Biochemist: The target is the PUB domain of Caenorhabditis elegans UBX domain-containing protein 6: ETAIETICKYCQNILEHPGEDKYKSIRLGNKAFQERVASVVGGRAFLEAVGFTEKSEGEDKFLVFTKPSDVHL

The starting nanobody, numbered sequentially, is: QVQLQESGGGLVQAGGSLRLSCAASGYTDGINEMAWYRQAPGKEREFVAAIDDDGDTEYADSVKGRFTISRDNAKNTVYLQMNSLKPEDTAVYYCAAFEFDPEGQAIYWGQGTQVTVSS

Predicted starting complex, target first:
Amino acid sequence: ETAIETICKYCQNILEHPGEDKYKSIRLGNKAFQERVASVVGGRAFLEAVGFTEKSEGEDKFLVFTKPSDVHL
Amino acid sequence: QVQLQESGGGLVQAGGSLRLSCAASGYTDGINEMAWYRQAPGKEREFVAAIDDDGDTEYADSVKGRFTISRDNAKNTVYLQMNSLKPEDTAVYYCAAFEFDPEGQAIYWGQGTQVTVSS
């Protein structure tokens, strides 16, 4: 419920602001992300299905949106 | 609309110390975590340290015991105290701020500050 609404807002920000990289990355270790999205069954999988992929920066990990939503064909 | 300004970088001899600062300004209400990353020439950017709203900290293994992240009380300024510096710590150090709330999420990056550790 809350996780899906949150993910939809994040995706909407990407679609409305395609040139702004700040909306395209999520730190996996962020406590609010873990509580609102990652701890909910299917929350992370939904982000991965819409185009987020994991990227490491040393010992840290991010989910990064790297493809336009309409290119996945 | 968050702007990050790093300062405190410079040239220092091995074994020395530096203190980096990062001030966040603008619309900072949603910032719930701040962190330092670094990038050495020819390498990918890597995590150094993070601190959240509760004061909980995280460190990369390579810096534990030498670096300390801290923040000003209720302010949007974080510090990185770097002690016992090694040539391997040479990099551009970037401050990051993480916004994550029901209204949206974003990551903001600073421009970076150079730290050079000579042997």

Structural biologist: All structures and binding outcomes here are computed predictions, not laboratory measurements.

Biochemist: What does Glu33Ile/Gly104Met do to the starting binder, our reference?

Structural biologist: In CDR1, Glu33 forms a salt bridge with target Arg27 and a hydrogen bond with target Asn30. In CDR3, Gly104 grazes target Tyr10 and Asn13. Predicted binding is far weaker. No reliable pose emerges, so contacts cannot explain the loss.

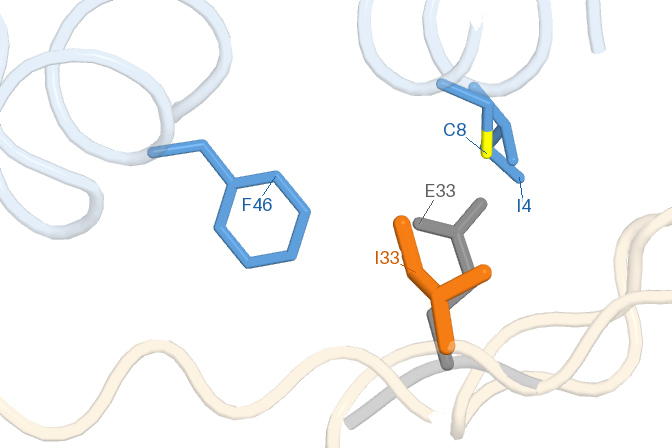
Glu33Ile near target Ile4, Cys8 and Phe46, with the old binder overlaid on the new pose (old side chain gray, new orange, target blue). Only one of the repeated predictions is pictured each time, with dashes for its possible hydrogen bonds; the description keeps to bonds found in a majority of the models.

Biochemist: What about Pro102Asp/Ile107Thr in CDR3?

Structural biologist: Pro102 rests against target Arg36; Ile107 lies on target Ser25 and Phe62 and pairs backbones with Lys22. The pair is predicted to improve binding greatly and becomes the reference. Asp102 makes a backbone hydrogen bond with target Lys9. Thr107 keeps the pairing and bonds to the target's Ser25 backbone, which may favor a small polar neighbor.

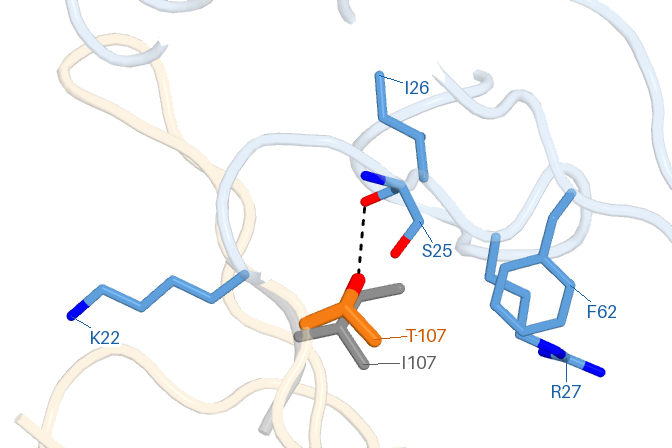
Ile107Thr with target Lys22, Ser25 and Phe62.

Biochemist: And Gly30Ser/Gln105Asn?

Structural biologist: Gly30 in CDR1 has no lasting contact; Gln105 in CDR3 touches target Tyr10 and Ile26 and bonds to the Tyr23 backbone. Predicted binding is slightly weaker. Ser30 stays free, while the shorter Asn105 loses that bond, a possible cause.

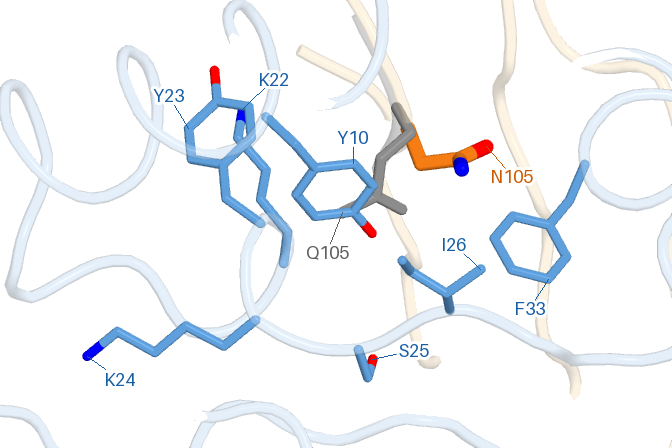
Gln105Asn with target Tyr10, Tyr23 and Ile26.

Biochemist: How does Asp101Gly/Asp102Pro fare?

Structural biologist: These aspartates make backbone hydrogen bonds with target Tyr10 and Lys9, respectively. Predicted binding is about the same, so the reference stays. Gly101 keeps its bond and Pro102 returns to target Arg36. This hints that Thr107 supplies the earlier gain.

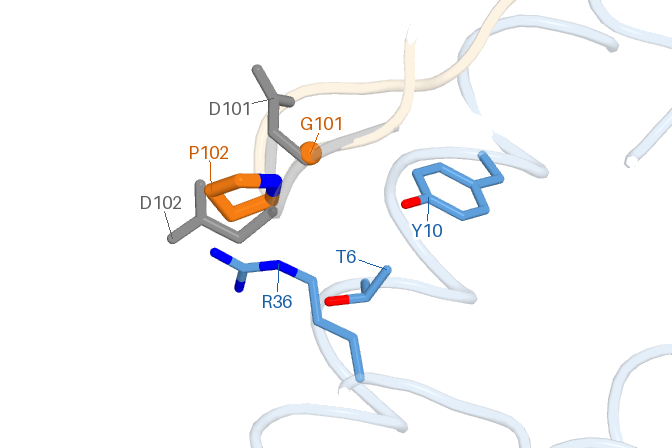
Asp101Gly/Asp102Pro with target Thr6, Tyr10 and Arg36.

Biochemist: What about the neighboring replacement, Glu103Asp?

Structural biologist: Glu103 forms a salt bridge with target Lys9. Predicted binding hardly changes. Asp103 keeps the bridge, so either length seems adequate.

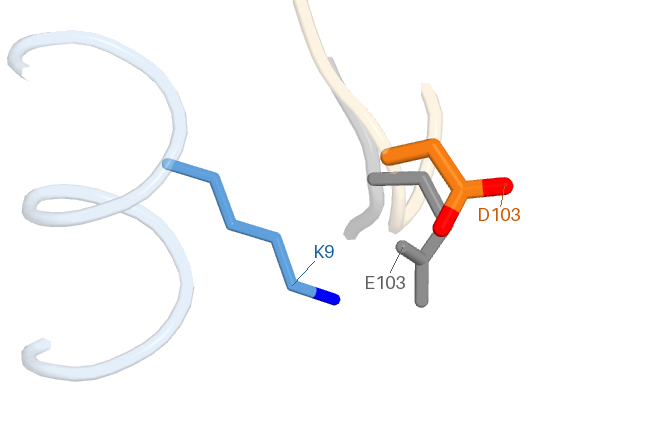
Glu103Asp with target Lys9.

Biochemist: What happens with Glu33His?

Structural biologist: Glu33 engages target Arg27 and Asn30. This replacement is predicted to impair binding severely. His33 touches Asn30 but loses the salt bridge and hydrogen bond, suggesting that the arginine needs a negative partner here.

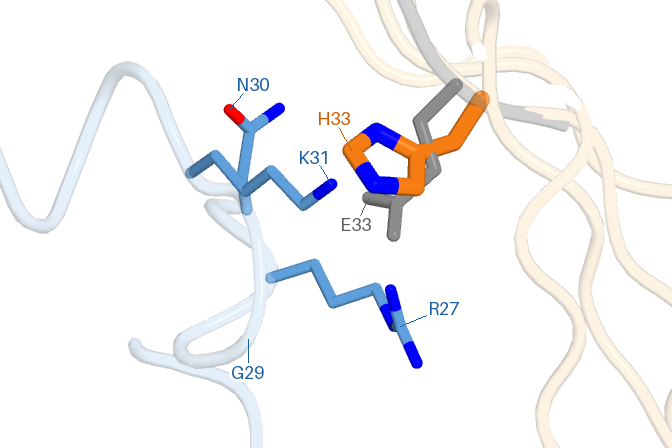
Glu33His with target Arg27 and Asn30.

Biochemist: And Gln105Asn alone?

Structural biologist: Gln105 reaches target Tyr10, Ile26 and the Tyr23 backbone. Predicted binding is weaker. Asn105 bonds to the target's Ser25 backbone instead, and binder Phe100 leaves Ile26, so the shorter amide may fit less well.

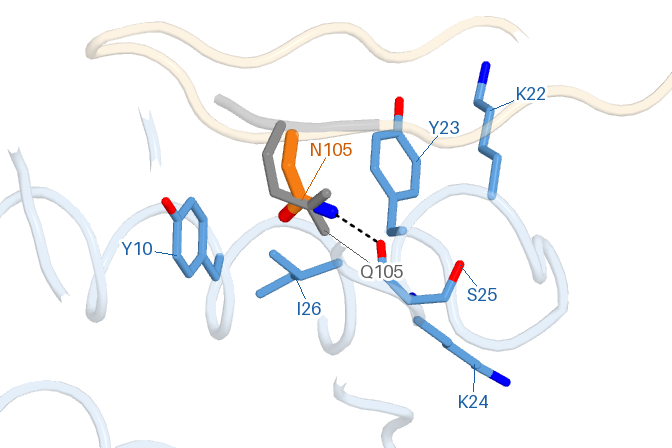
Gln105Asn with target Tyr10, Tyr23, Ser25 and Ile26.

Biochemist: What does Ala50Trp/Thr107Leu do?

Structural biologist: Ala50 in CDR2 skims target Arg27, and Thr107 bonds to the target backbone at Lys22 and Ser25. The variant is predicted to impair binding. Trp50 leans on Arg27, which loses its salt bridge to binder Glu58. Leu107 trades the Ser25 bond for packing against target Ser25 and Phe62. Either loss could matter.

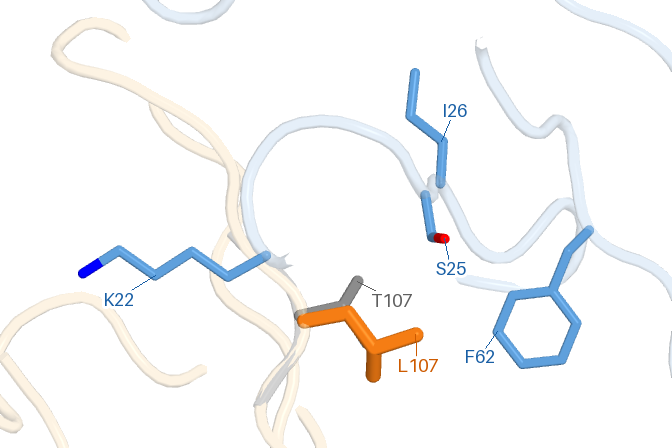
Thr107Leu with target Lys22, Ser25 and Phe62.

Biochemist: How about Phe100Tyr/Gln105Phe?

Structural biologist: Phe100 covers target Tyr10, Ile26, Ala32, Phe33 and Arg36, sharing the first two with Gln105. Predicted binding is stronger, making this the reference. Phe105 spreads over target Tyr10, Ile26, Phe33, Arg36 and Val37, while Tyr100 shifts and bonds to the target's Arg27 backbone. This largely hydrophobic patch plausibly prefers a ring to an amide.

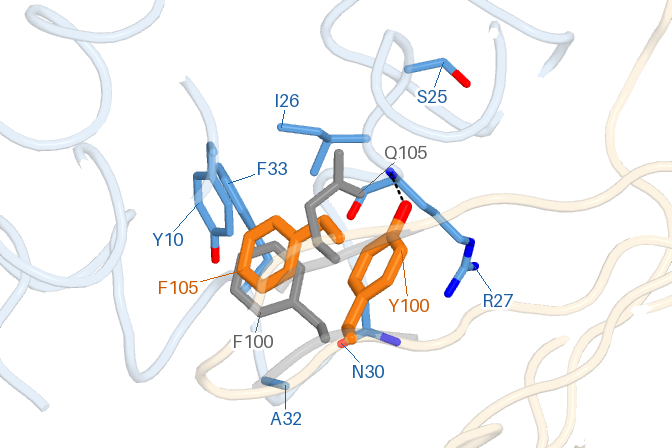
Phe100Tyr/Gln105Phe with target Tyr10, Ile26, Arg27 and Phe33.

Biochemist: What follows from Tyr100Ala/Phe105Asn?

Structural biologist: Tyr100 contacts target Ile26, Arg27, Asn30 and Phe33, beside Phe105 on the patch. Predicted binding is weaker. Ala100 touches target Phe33 and bonds to its backbone; Asn105 reaches only target Tyr10 and the Tyr23 backbone. Reduced hydrophobic coverage is a likely cause.

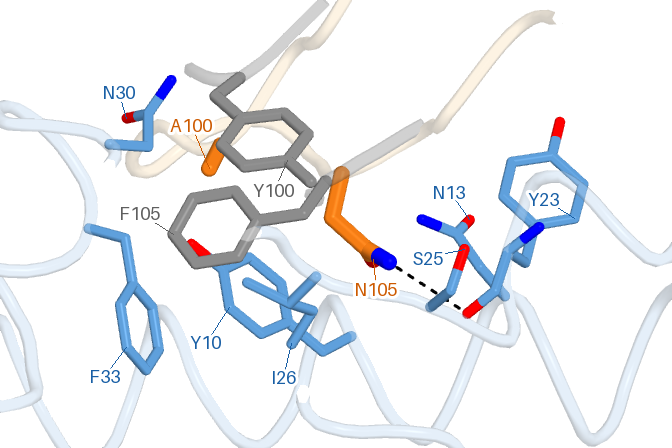
Tyr100Ala/Phe105Asn with target Tyr10, Tyr23 and Phe33.

Biochemist: And Gly104Ile?

Structural biologist: Gly104 only brushes target Tyr10 and Asn13. Predicted binding is essentially unchanged, and glycine stays. Ile104 meets target Tyr23, but contacts lost elsewhere may offset that.

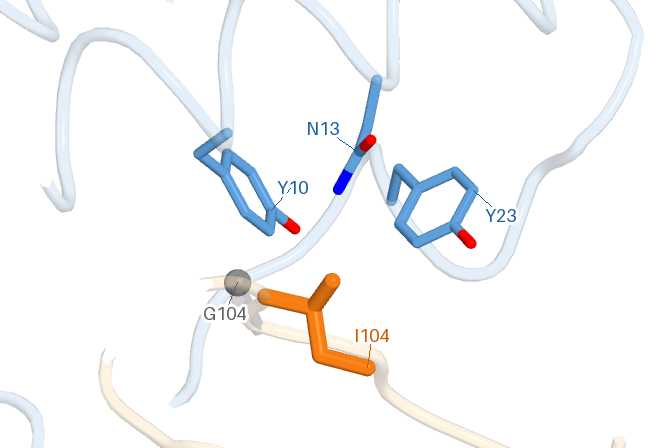
Gly104Ile with target Tyr10, Asn13 and Tyr23.

Biochemist: What does Tyr100Ala do by itself?

Structural biologist: It removes the ring lying against target Ile26, Arg27, Asn30 and Phe33. This is predicted to improve binding slightly and gives the new reference. Ala100 makes little contact, but Phe105 exchanges target Arg36 for Ala32, and binder Asp101 gains a backbone hydrogen bond with Arg36. Alanine may give the loop room to settle. The result also implicates Phe105Asn in the loss with Tyr100Ala/Phe105Asn.

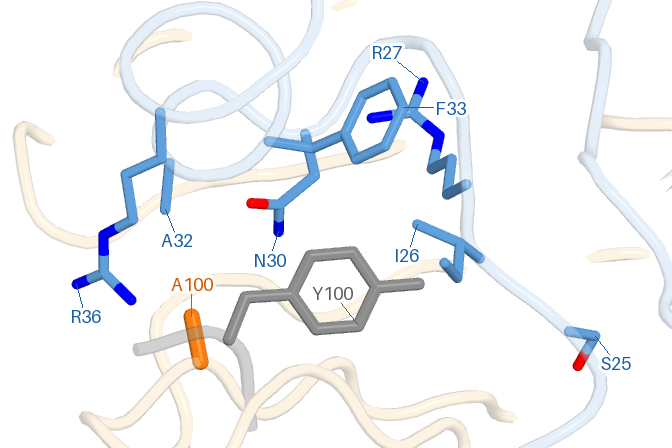
Tyr100Ala with target Arg27, Asn30, Ala32 and Arg36.

Biochemist: How does Glu58Trp/Phe105Met compare?

Structural biologist: Glu58 in CDR2 pairs with target Arg27, and Phe105 covers target Tyr10, Ile26, Ala32, Phe33 and Val37. Predicted binding is much weaker. Trp58 gives up the salt bridge and rests on target Lys31, while Met105 misses Ile26 and Val37. Both may contribute.

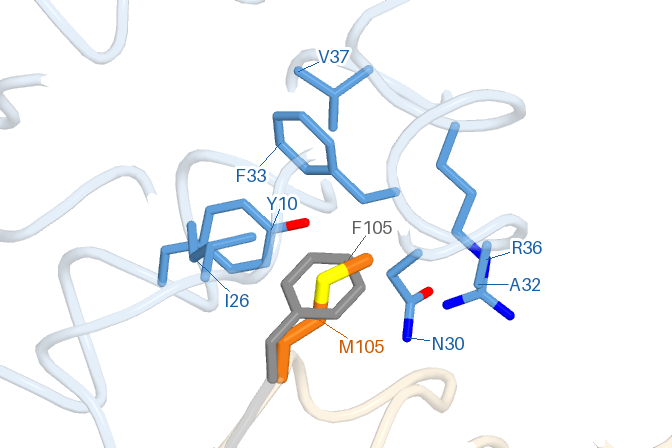
Phe105Met with target Tyr10, Ile26, Phe33 and Val37.

Biochemist: And Glu99Ala/Phe105Asn?

Structural biologist: Glu99 in CDR3 has no stable target partner, whereas Phe105 fills the hydrophobic patch. The pair is predicted to impair binding. Ala99 also sits free, and Asn105 contacts only target Tyr10 and the Ser25 backbone, so the missing ring is the likelier cause.

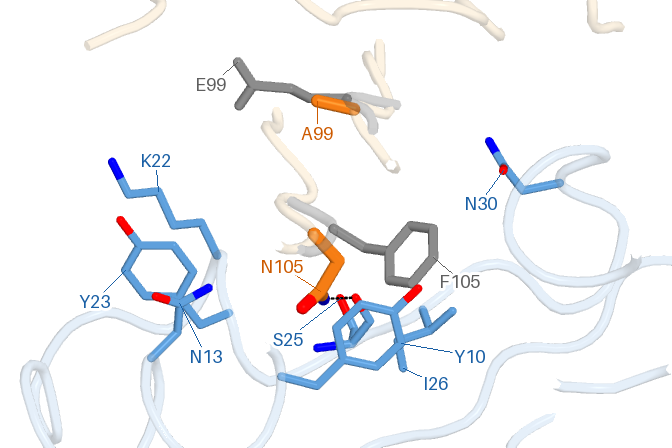
Glu99Ala/Phe105Asn with target Tyr10, Ser25 and Ile26.

Biochemist: What about Ala100Phe/Glu103Asp?

Structural biologist: Ala100 lightly touches target Asn30, Ala32 and Arg36; Glu103 now just grazes target Lys9, Tyr10 and Asn13. Predicted binding is weaker. Asp103 makes a backbone hydrogen bond with Asn13. Phe100 occupies the patch and Phe105 loses target Ala32 and Phe33, suggesting that the two rings compete.

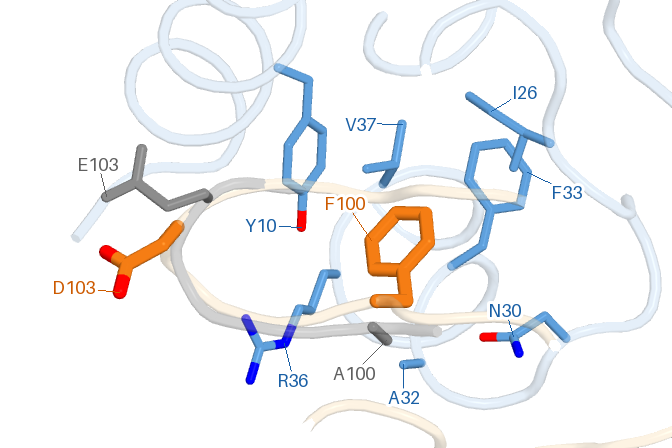
Ala100Phe/Glu103Asp with target Tyr10, Ala32 and Phe33.

Biochemist: What does Asp102Glu change?

Structural biologist: Asp102 now scarcely reaches target Tyr10. Predicted binding stays about level, and the reference holds. Glu102 is equally peripheral, which probably explains why.

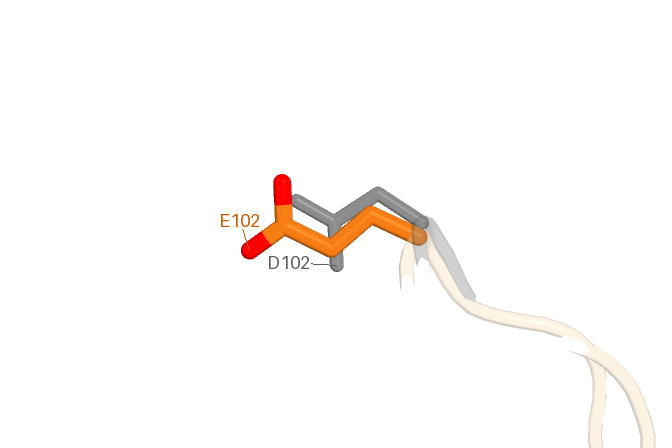
Asp102Glu, with no target residue near enough to show.

Biochemist: Which design is best overall?

Structural biologist: The one carrying Phe100Ala/Pro102Asp/Gln105Phe/Ile107Thr. Its predicted binding is far stronger than the starting nanobody's, with moderate confidence in the modelled interface. Its sequence is: QVQLQESGGGLVQAGGSLRLSCAASGYTDGINEMAWYRQAPGKEREFVAAIDDDGDTEYADSVKGRFTISRDNAKNTVYLQMNSLKPEDTAVYYCAAFEADDEGFATYWGQGTQVTVSS

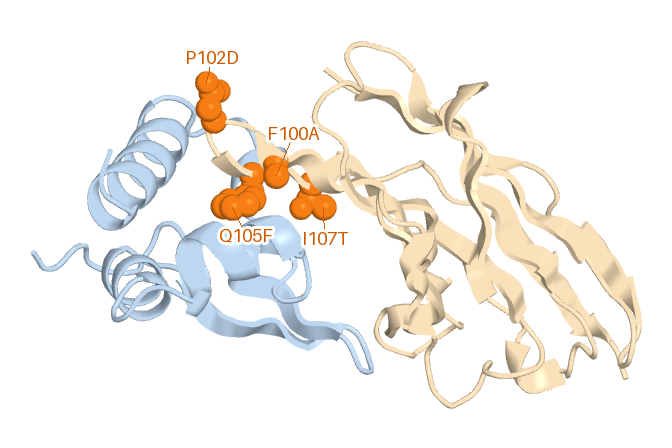
The final complex, with target pale blue, binder pale orange and changed side chains as orange spheres.

Biochemist: What does this target want from a binder?

Structural biologist: The predictions favor acidic side chains facing target Arg27: binder Glu33 most clearly, and probably Glu58. In CDR3, they favor phenylalanine at 105 on the patch around target Tyr10, Ile26 and Phe33, slightly prefer a small residue beside it at 100, and appear to favor threonine at 107 for bonding to the target backbone.

The model also places binder Asp52, Asp54 and Asp56 around target Lys31, and framework Tyr37, Arg45 and Phe47 against target Glu57, though no variant tests them. Binder positions 101 to 104 tolerate several replacements. The changes to avoid are removing the acids near target Arg27, putting asparagine at 105, and crowding Phe105 with a second phenylalanine at 100.